Student: The target is acetylglutamate kinase.

Target sequence: MRKLWEDHITWTRLAIISFAGDLPDLPATEARLLRNQVDIGNAIKPFYGNAAGNQLTRLLKEHITGAVALLQAAKGGDAAQVDTAKAAWYRNGNEIADFLSHANAANWPRSTMRSMMKGHLDQTLQEGVDRLQGDYAADIRDYDAIHHHILAMADALSSGIIKQFPRRFR

Starting minibinder: DDDDDDDEEFEEELEEILEKYKDDPEKVKLMRRLMKLYFKSKKKGKSKIFKNNKSFLNLFEFLLNYDPEDAKYFLDLFEKILKSQ

Predicted structure:
Amino acid sequence: MRKLWEDHITWTRLAIISFAGDLPDLPATEARLLRNQVDIGNAIKPFYGNAAGNQLTRLLKEHITGAVALLQAAKGGDAAQVDTAKAAWYRNGNEIADFLSHANAANWPRSTMRSMMKGHLDQTLQEGVDRLQGDYAADIRDYDAIHHHILAMADALSSGIIKQFPRRFR
Amino acid sequence: DDDDDDDEEFEEELEEILEKYKDDPEKVKLMRRLMKLYFKSKKKGKSKIFKNNKSFLNLFEFLLNYDPEDAKYFLDLFEKILKSQ
């Protein structure tokens, strides 16, 4: 889990940089980020089945697409558009958290999963805002915090799978 | 006016993409939906969200070819965002 979620935040940061700089590599960077979501969904298929893995991939792709829409709204500066895009993005974060909790409620309580996802979204939004505002020192510090949080999140997900399927990890 | 030049450039790129995919009915349908959202927002003076990144149409074109479901979700989000007043 650590490699996949570390890749997730790496390609997200690169996509934010490419978006903020109007760089022509944005579609290629998004392509690589979208592939990471497929890889994350595939990683849970051995434990939860193909349907669950594919649903996780769909929710994560919606997450990435929603982030782009939020960044576009933020760059445009219309407060109502930003609020609507942000609400949709955070709702998707809760859908991801609820989906994971439903698969393993004993080890991934709903409130814990929602709080962990919200923490990731809060940090990622701050990274995007700081990059758009040109506060590059803050943007870089945001990534350190994002990195620490995502590794803790990956460990919580791995631990929960191990606890649910202990015979698979002897 | 810089806004008029941006509109003209964006609209020309829209037409180029639509012509490029004219033989693919699903992609044409999604491109026409994007066009409807853009012109509706332009009438309200709220089209900046489409033009604030020069790679926007290249990104949408990528989504059309990658997975039309991702392109549909993107359009659903933009429609919701543009209805927020």

Tutor: All structures and outcomes here are computed predictions, and none is confirmed by experiment.

Student: How does I49H in the binder change affinity?

Tutor: It probably lowers it sharply. Ile49 rests against the target's Gln72 and Ala73, and with histidine no reliable bound arrangement emerges. A polar ring may suit this spot poorly.

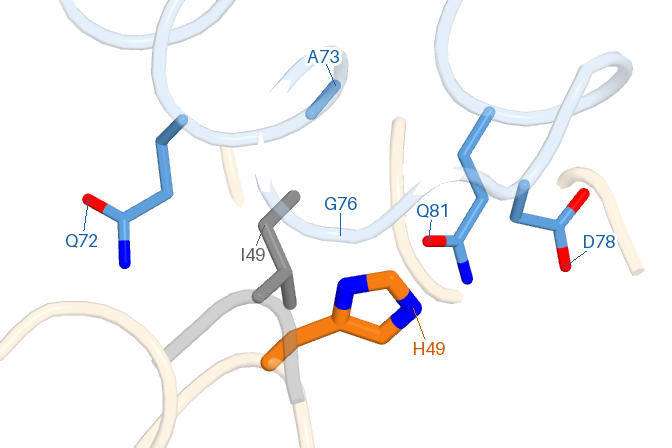
I49H, with the old side chain gray, the new one orange, and target residues including Gln72 and Ala73 blue. Throughout, dashed lines are the polar contacts of just the one model drawn; only those that persist from model to model count as bonds in the text.

Student: Does I81R weaken binding?

Tutor: Yes, a large loss is predicted. Ile81 sits against the target's Gln81 and Ala85, where a long, charged arginine probably fits badly. The binder's placement becomes uncertain.

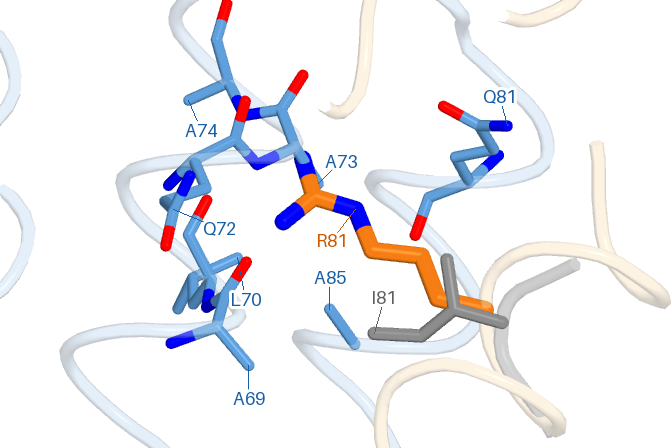
I81R, overlaid on the earlier pose, near target Gln81 and Ala85.

Student: I'm thinking about N65Q. Worth it?

Tutor: Probably, yes. A gain is predicted, making this the running best. Neither residue, in binder helix 4, steadily touches the target. Elsewhere, binder Lys46 trades a salt bridge with target Asp78 for a backbone hydrogen bond to target Gln81, but the contacts offer no clear cause.

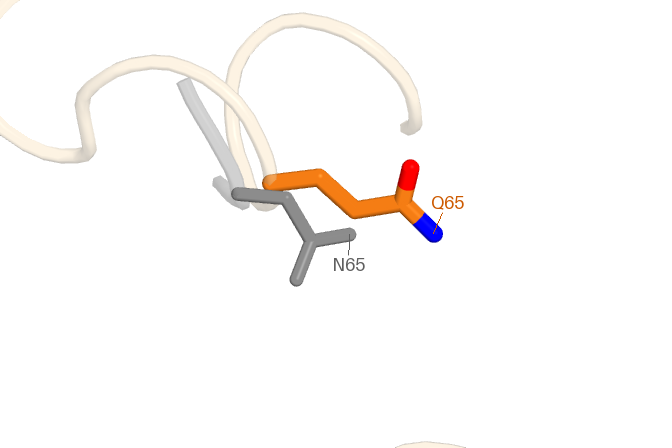
N65Q, with no target residue close enough to draw.

Student: With Gln65 kept, how does F50M/L59R change affinity?

Tutor: It probably lowers it greatly, leaving no dependable pose. Binder Phe50 only grazes target Gln72, while Leu59 nestles among the target's Phe19, Leu26, Glu30 and Val68. Burying a charge in that largely hydrophobic patch could be costly, though either change may contribute.

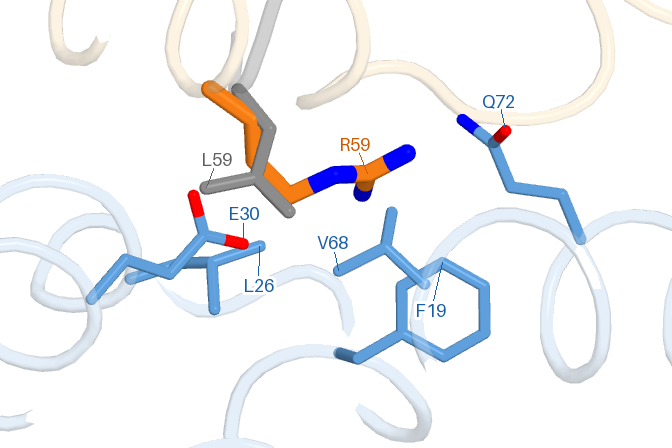
L59R near target Phe19, Leu26, Glu30 and Val68.

Student: Does I81V weaken binding?

Tutor: Yes, predicted binding falls steeply. Valine still touches the target's Gln81 and Ala85, so those contacts don't explain it. Being one carbon smaller, it may fill the space less well.

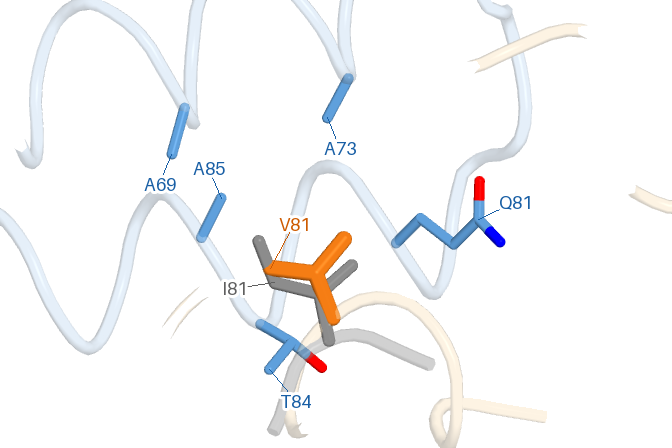
I81V near target Gln81, Thr84 and Ala85.

Student: Is Y73E worth making?

Tutor: Probably not; binding is predicted to fall a long way. Tyr73, in binder helix 5, lies against the target's Glu62 and Thr65. Glutamate loses that packing and puts a negative charge beside Glu62, which likely repels it.

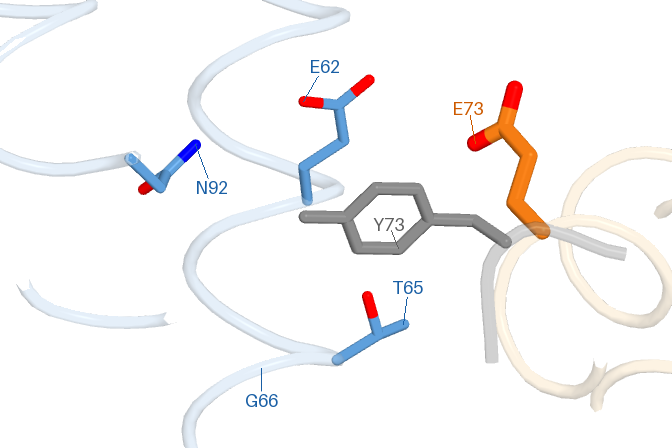
Y73E near target Glu62 and Thr65.

Student: How does S55G change affinity?

Tutor: It probably lowers it. Ser55 hydrogen-bonds to the target's Asp22 and the backbone of its Phe19. Glycine keeps no steady contact, and its flexibility may also loosen binder helix 4.

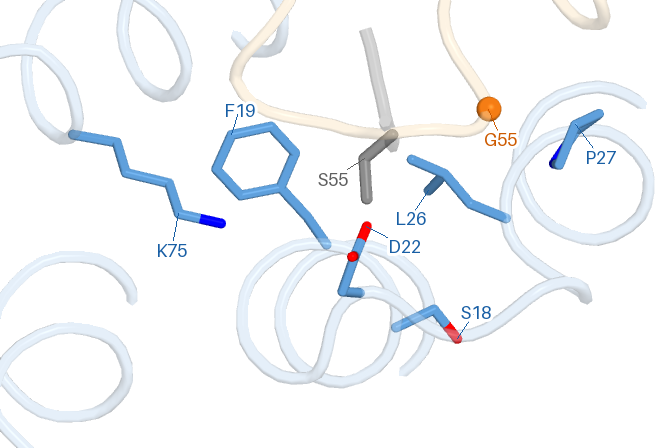
S55G near target Phe19 and Asp22.

Student: Does L59P/L77F weaken binding?

Tutor: Yes, severely in the prediction. Binder Leu59 occupies the patch around target Val68, and Leu77 meets target Ala69, but the variant cannot be placed reliably. Proline may disrupt helix 4, though this step doesn't separate the changes.

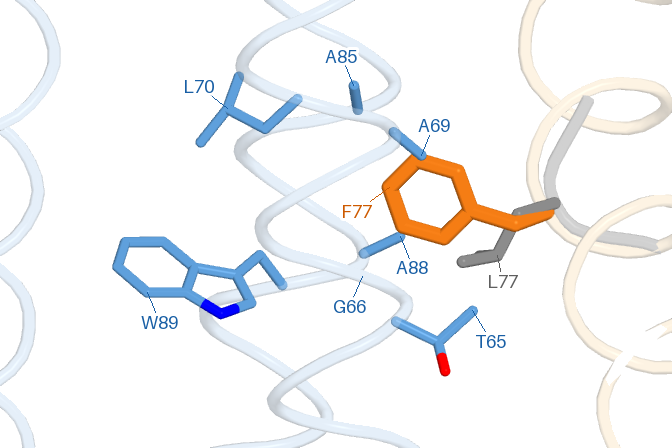
L77F, overlaid on the earlier pose, near target Ala69 and Ala88.

Student: I'm considering F10L. Worth it?

Tutor: Not for binding; little change is expected. Neither side chain, in binder helix 1, holds a target contact. The running best still carries only N65Q.

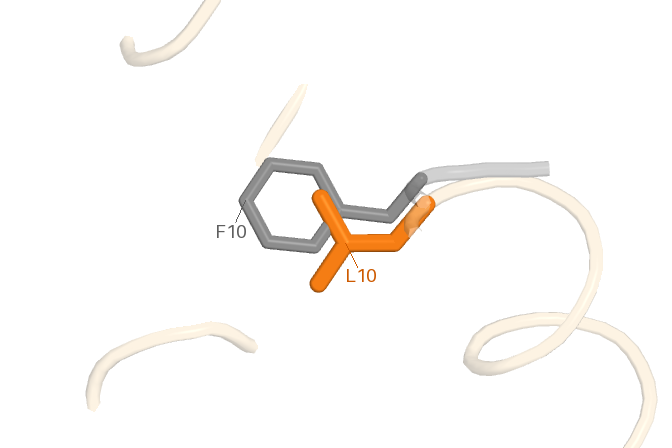
F10L, with no target residue close enough to draw.

Student: How does N53L/F74T change affinity?

Tutor: It probably lowers it. In the binder's loop, Leu53 leans on target Gln72, which asparagine hardly reached. But Phe74 covers the target's Thr65, Val68 and Ala69, while threonine only brushes Thr65. Lost hydrophobic cover is a plausible cause, though neither change is tested alone.

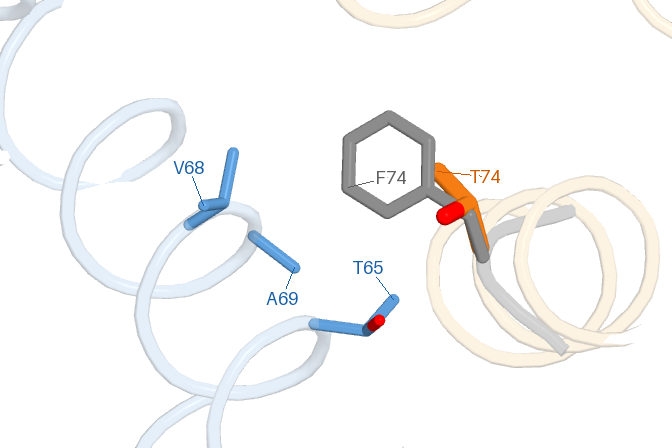
F74T near target Thr65, Val68 and Ala69.

Student: Does N58S/I81G weaken binding?

Tutor: Yes, a large drop is expected. Binder position 58 nearly loses touch with target Pro27, as does position 81 with the target's Gln81, and the Ala85 contact disappears. Both smaller residues give up packing, so they may share the blame.

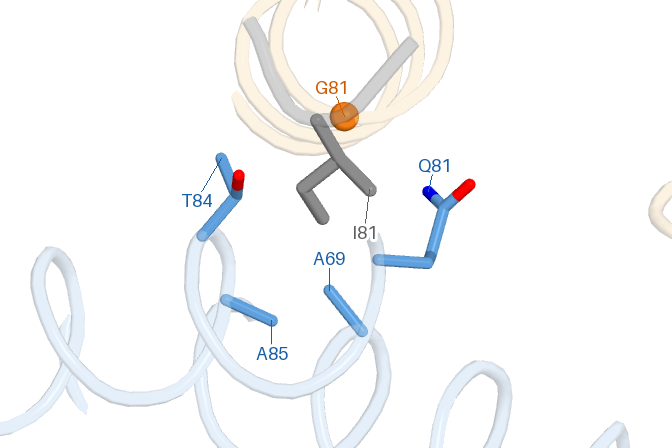
I81G near target Gln81, Thr84 and Ala85.

Student: Would F74L be worth it?

Tutor: Probably, yes. Binding is predicted to improve, and it joins N65Q in the running best. Leucine keeps phenylalanine's contacts with the target's Thr65, Val68 and Ala69. A smaller but still hydrophobic side chain may settle better there.

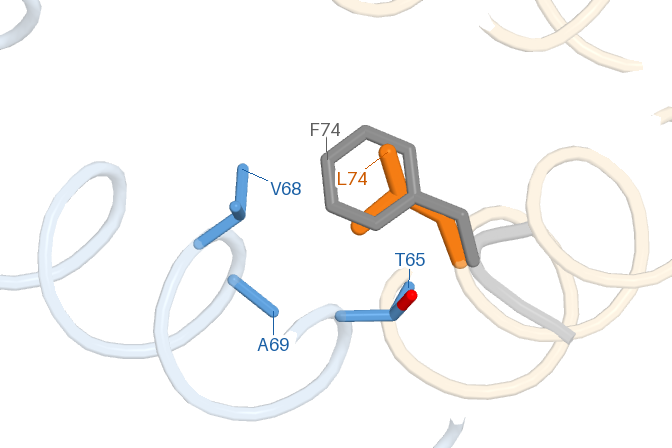
F74L near target Thr65, Val68 and Ala69.

Student: On that background, how does I81V change affinity?

Tutor: It probably lowers it again, though less drastically. Both residues touch the target's Gln81, Thr84 and Ala85. The contacts show no difference, but the repeated loss suggests isoleucine's extra carbon matters.

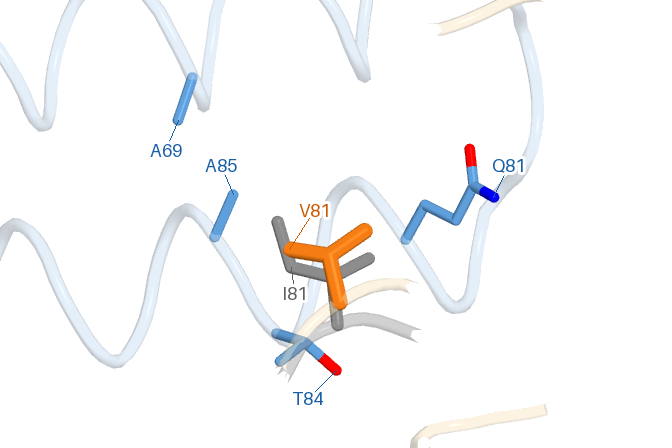
I81V near target Ala69, Gln81, Thr84 and Ala85.

Student: Does I49L weaken binding?

Tutor: No, predicted binding looks about the same, and the running best keeps Ile49. Leucine loses packing against the target's Gln72 and Gln81, but retains backbone hydrogen bonds to both and still touches Ala73. Either aliphatic residue seems adequate.

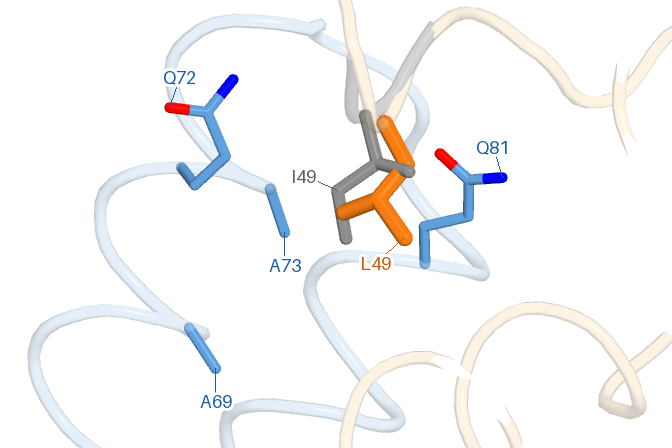
I49L near target Gln72, Ala73 and Gln81.

Student: What about L77F by itself? Worth it?

Tutor: Probably not; binding is predicted to fall. Leucine touches target Ala69, and phenylalanine also reaches the target's Gly66, Ala88 and Trp89. Meanwhile, binder helix 4 loses contacts with target Asp22 and Pro27, so the bulkier ring may shift the binder's seating.

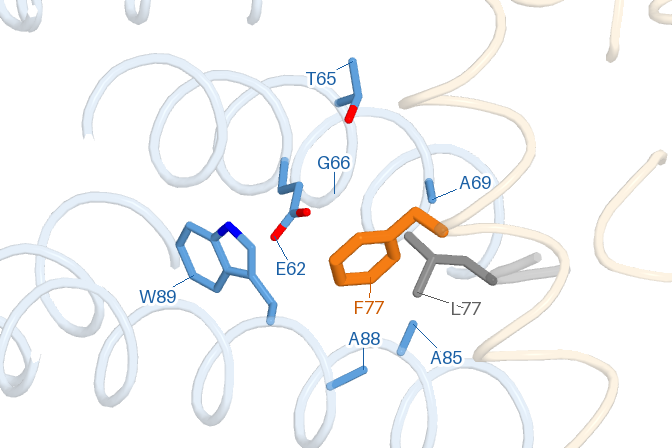
L77F near target Gly66, Ala69, Ala88 and Trp89.

Student: How does L59F/F78I change affinity?

Tutor: It probably raises it, and both enter the running best. Phe59 keeps leucine's contacts with target Glu30 and Val68, exchanging Phe19 and Leu26 for Thr65. Binder Phe78 lay against target Ala69 and Gln72, whereas Ile78 has no steady contact. Redistributing bulk may improve the fit, but neither change can be credited alone.

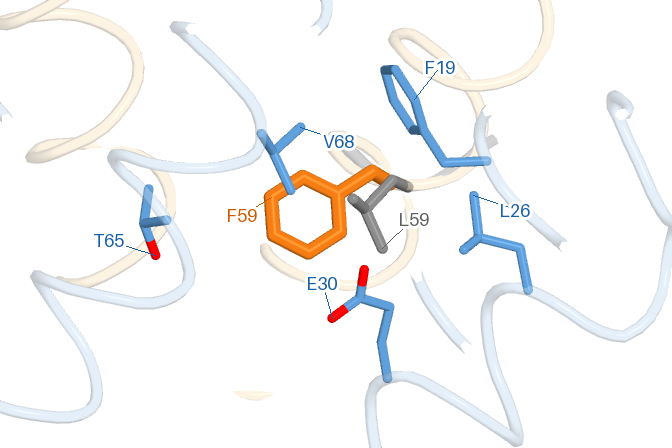
L59F near target Glu30, Thr65 and Val68.

Student: Does Y66L weaken binding?

Tutor: Yes, a heavy loss is predicted, so Tyr66 stays. It lies against the target's Leu34 and Lys61 and hydrogen-bonds to the latter; leucine leaves the pose unreliable. The Lys61 contacts also vanish with F10L and F74L without apparent harm, so the ring may matter more than that bond.

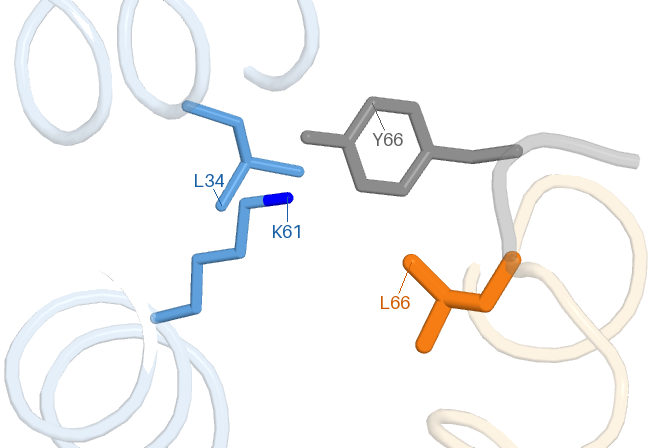
Y66L, overlaid on the earlier pose, near target Leu34 and Lys61.

Student: Which design comes out best overall?

Tutor: The one carrying L59F/N65Q/F74L/F78I. Its complex is modelled with confidence, and its predicted binding is far better than the start's.

Final sequence: DDDDDDDEEFEEELEEILEKYKDDPEKVKLMRRLMKLYFKSKKKGKSKIFKNNKSFLNFFEFLLQYDPEDAKYLLDLIEKILKSQ

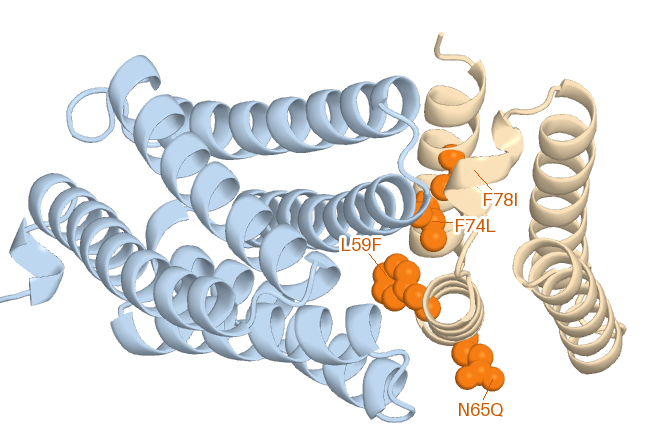
The final complex, with the target pale blue, the binder pale orange, and side chains that differ from the start as orange spheres.

Student: What does this target want from a binder?

Tutor: The predictions favor well-sized hydrophobic side chains along binder helices 4 and 5. Phe59, Leu74 and Leu77 cover the target's Thr65, Val68 and Ala69, with Phe59 supported only alongside Ile78. Binder Ile81 suits the surface around target Ala85, and binder position 49 accepts isoleucine or leucine against target Ala73.

Around that core, they favor binder Ser55 for hydrogen bonds to target Phe19 and Asp22, Tyr66 against target Leu34 and Lys61, and Tyr73 against target Glu62 and Thr65. Binder Gln65 helps for no evident reason.

In the binder, they disfavor histidine at 49, glycine at 55, leucine at 66, a negative charge at 73, phenylalanine at 77, and a smaller or charged residue at 81. Arginine or proline at 59 and threonine at 74 also look risky, though each appears only in a paired change.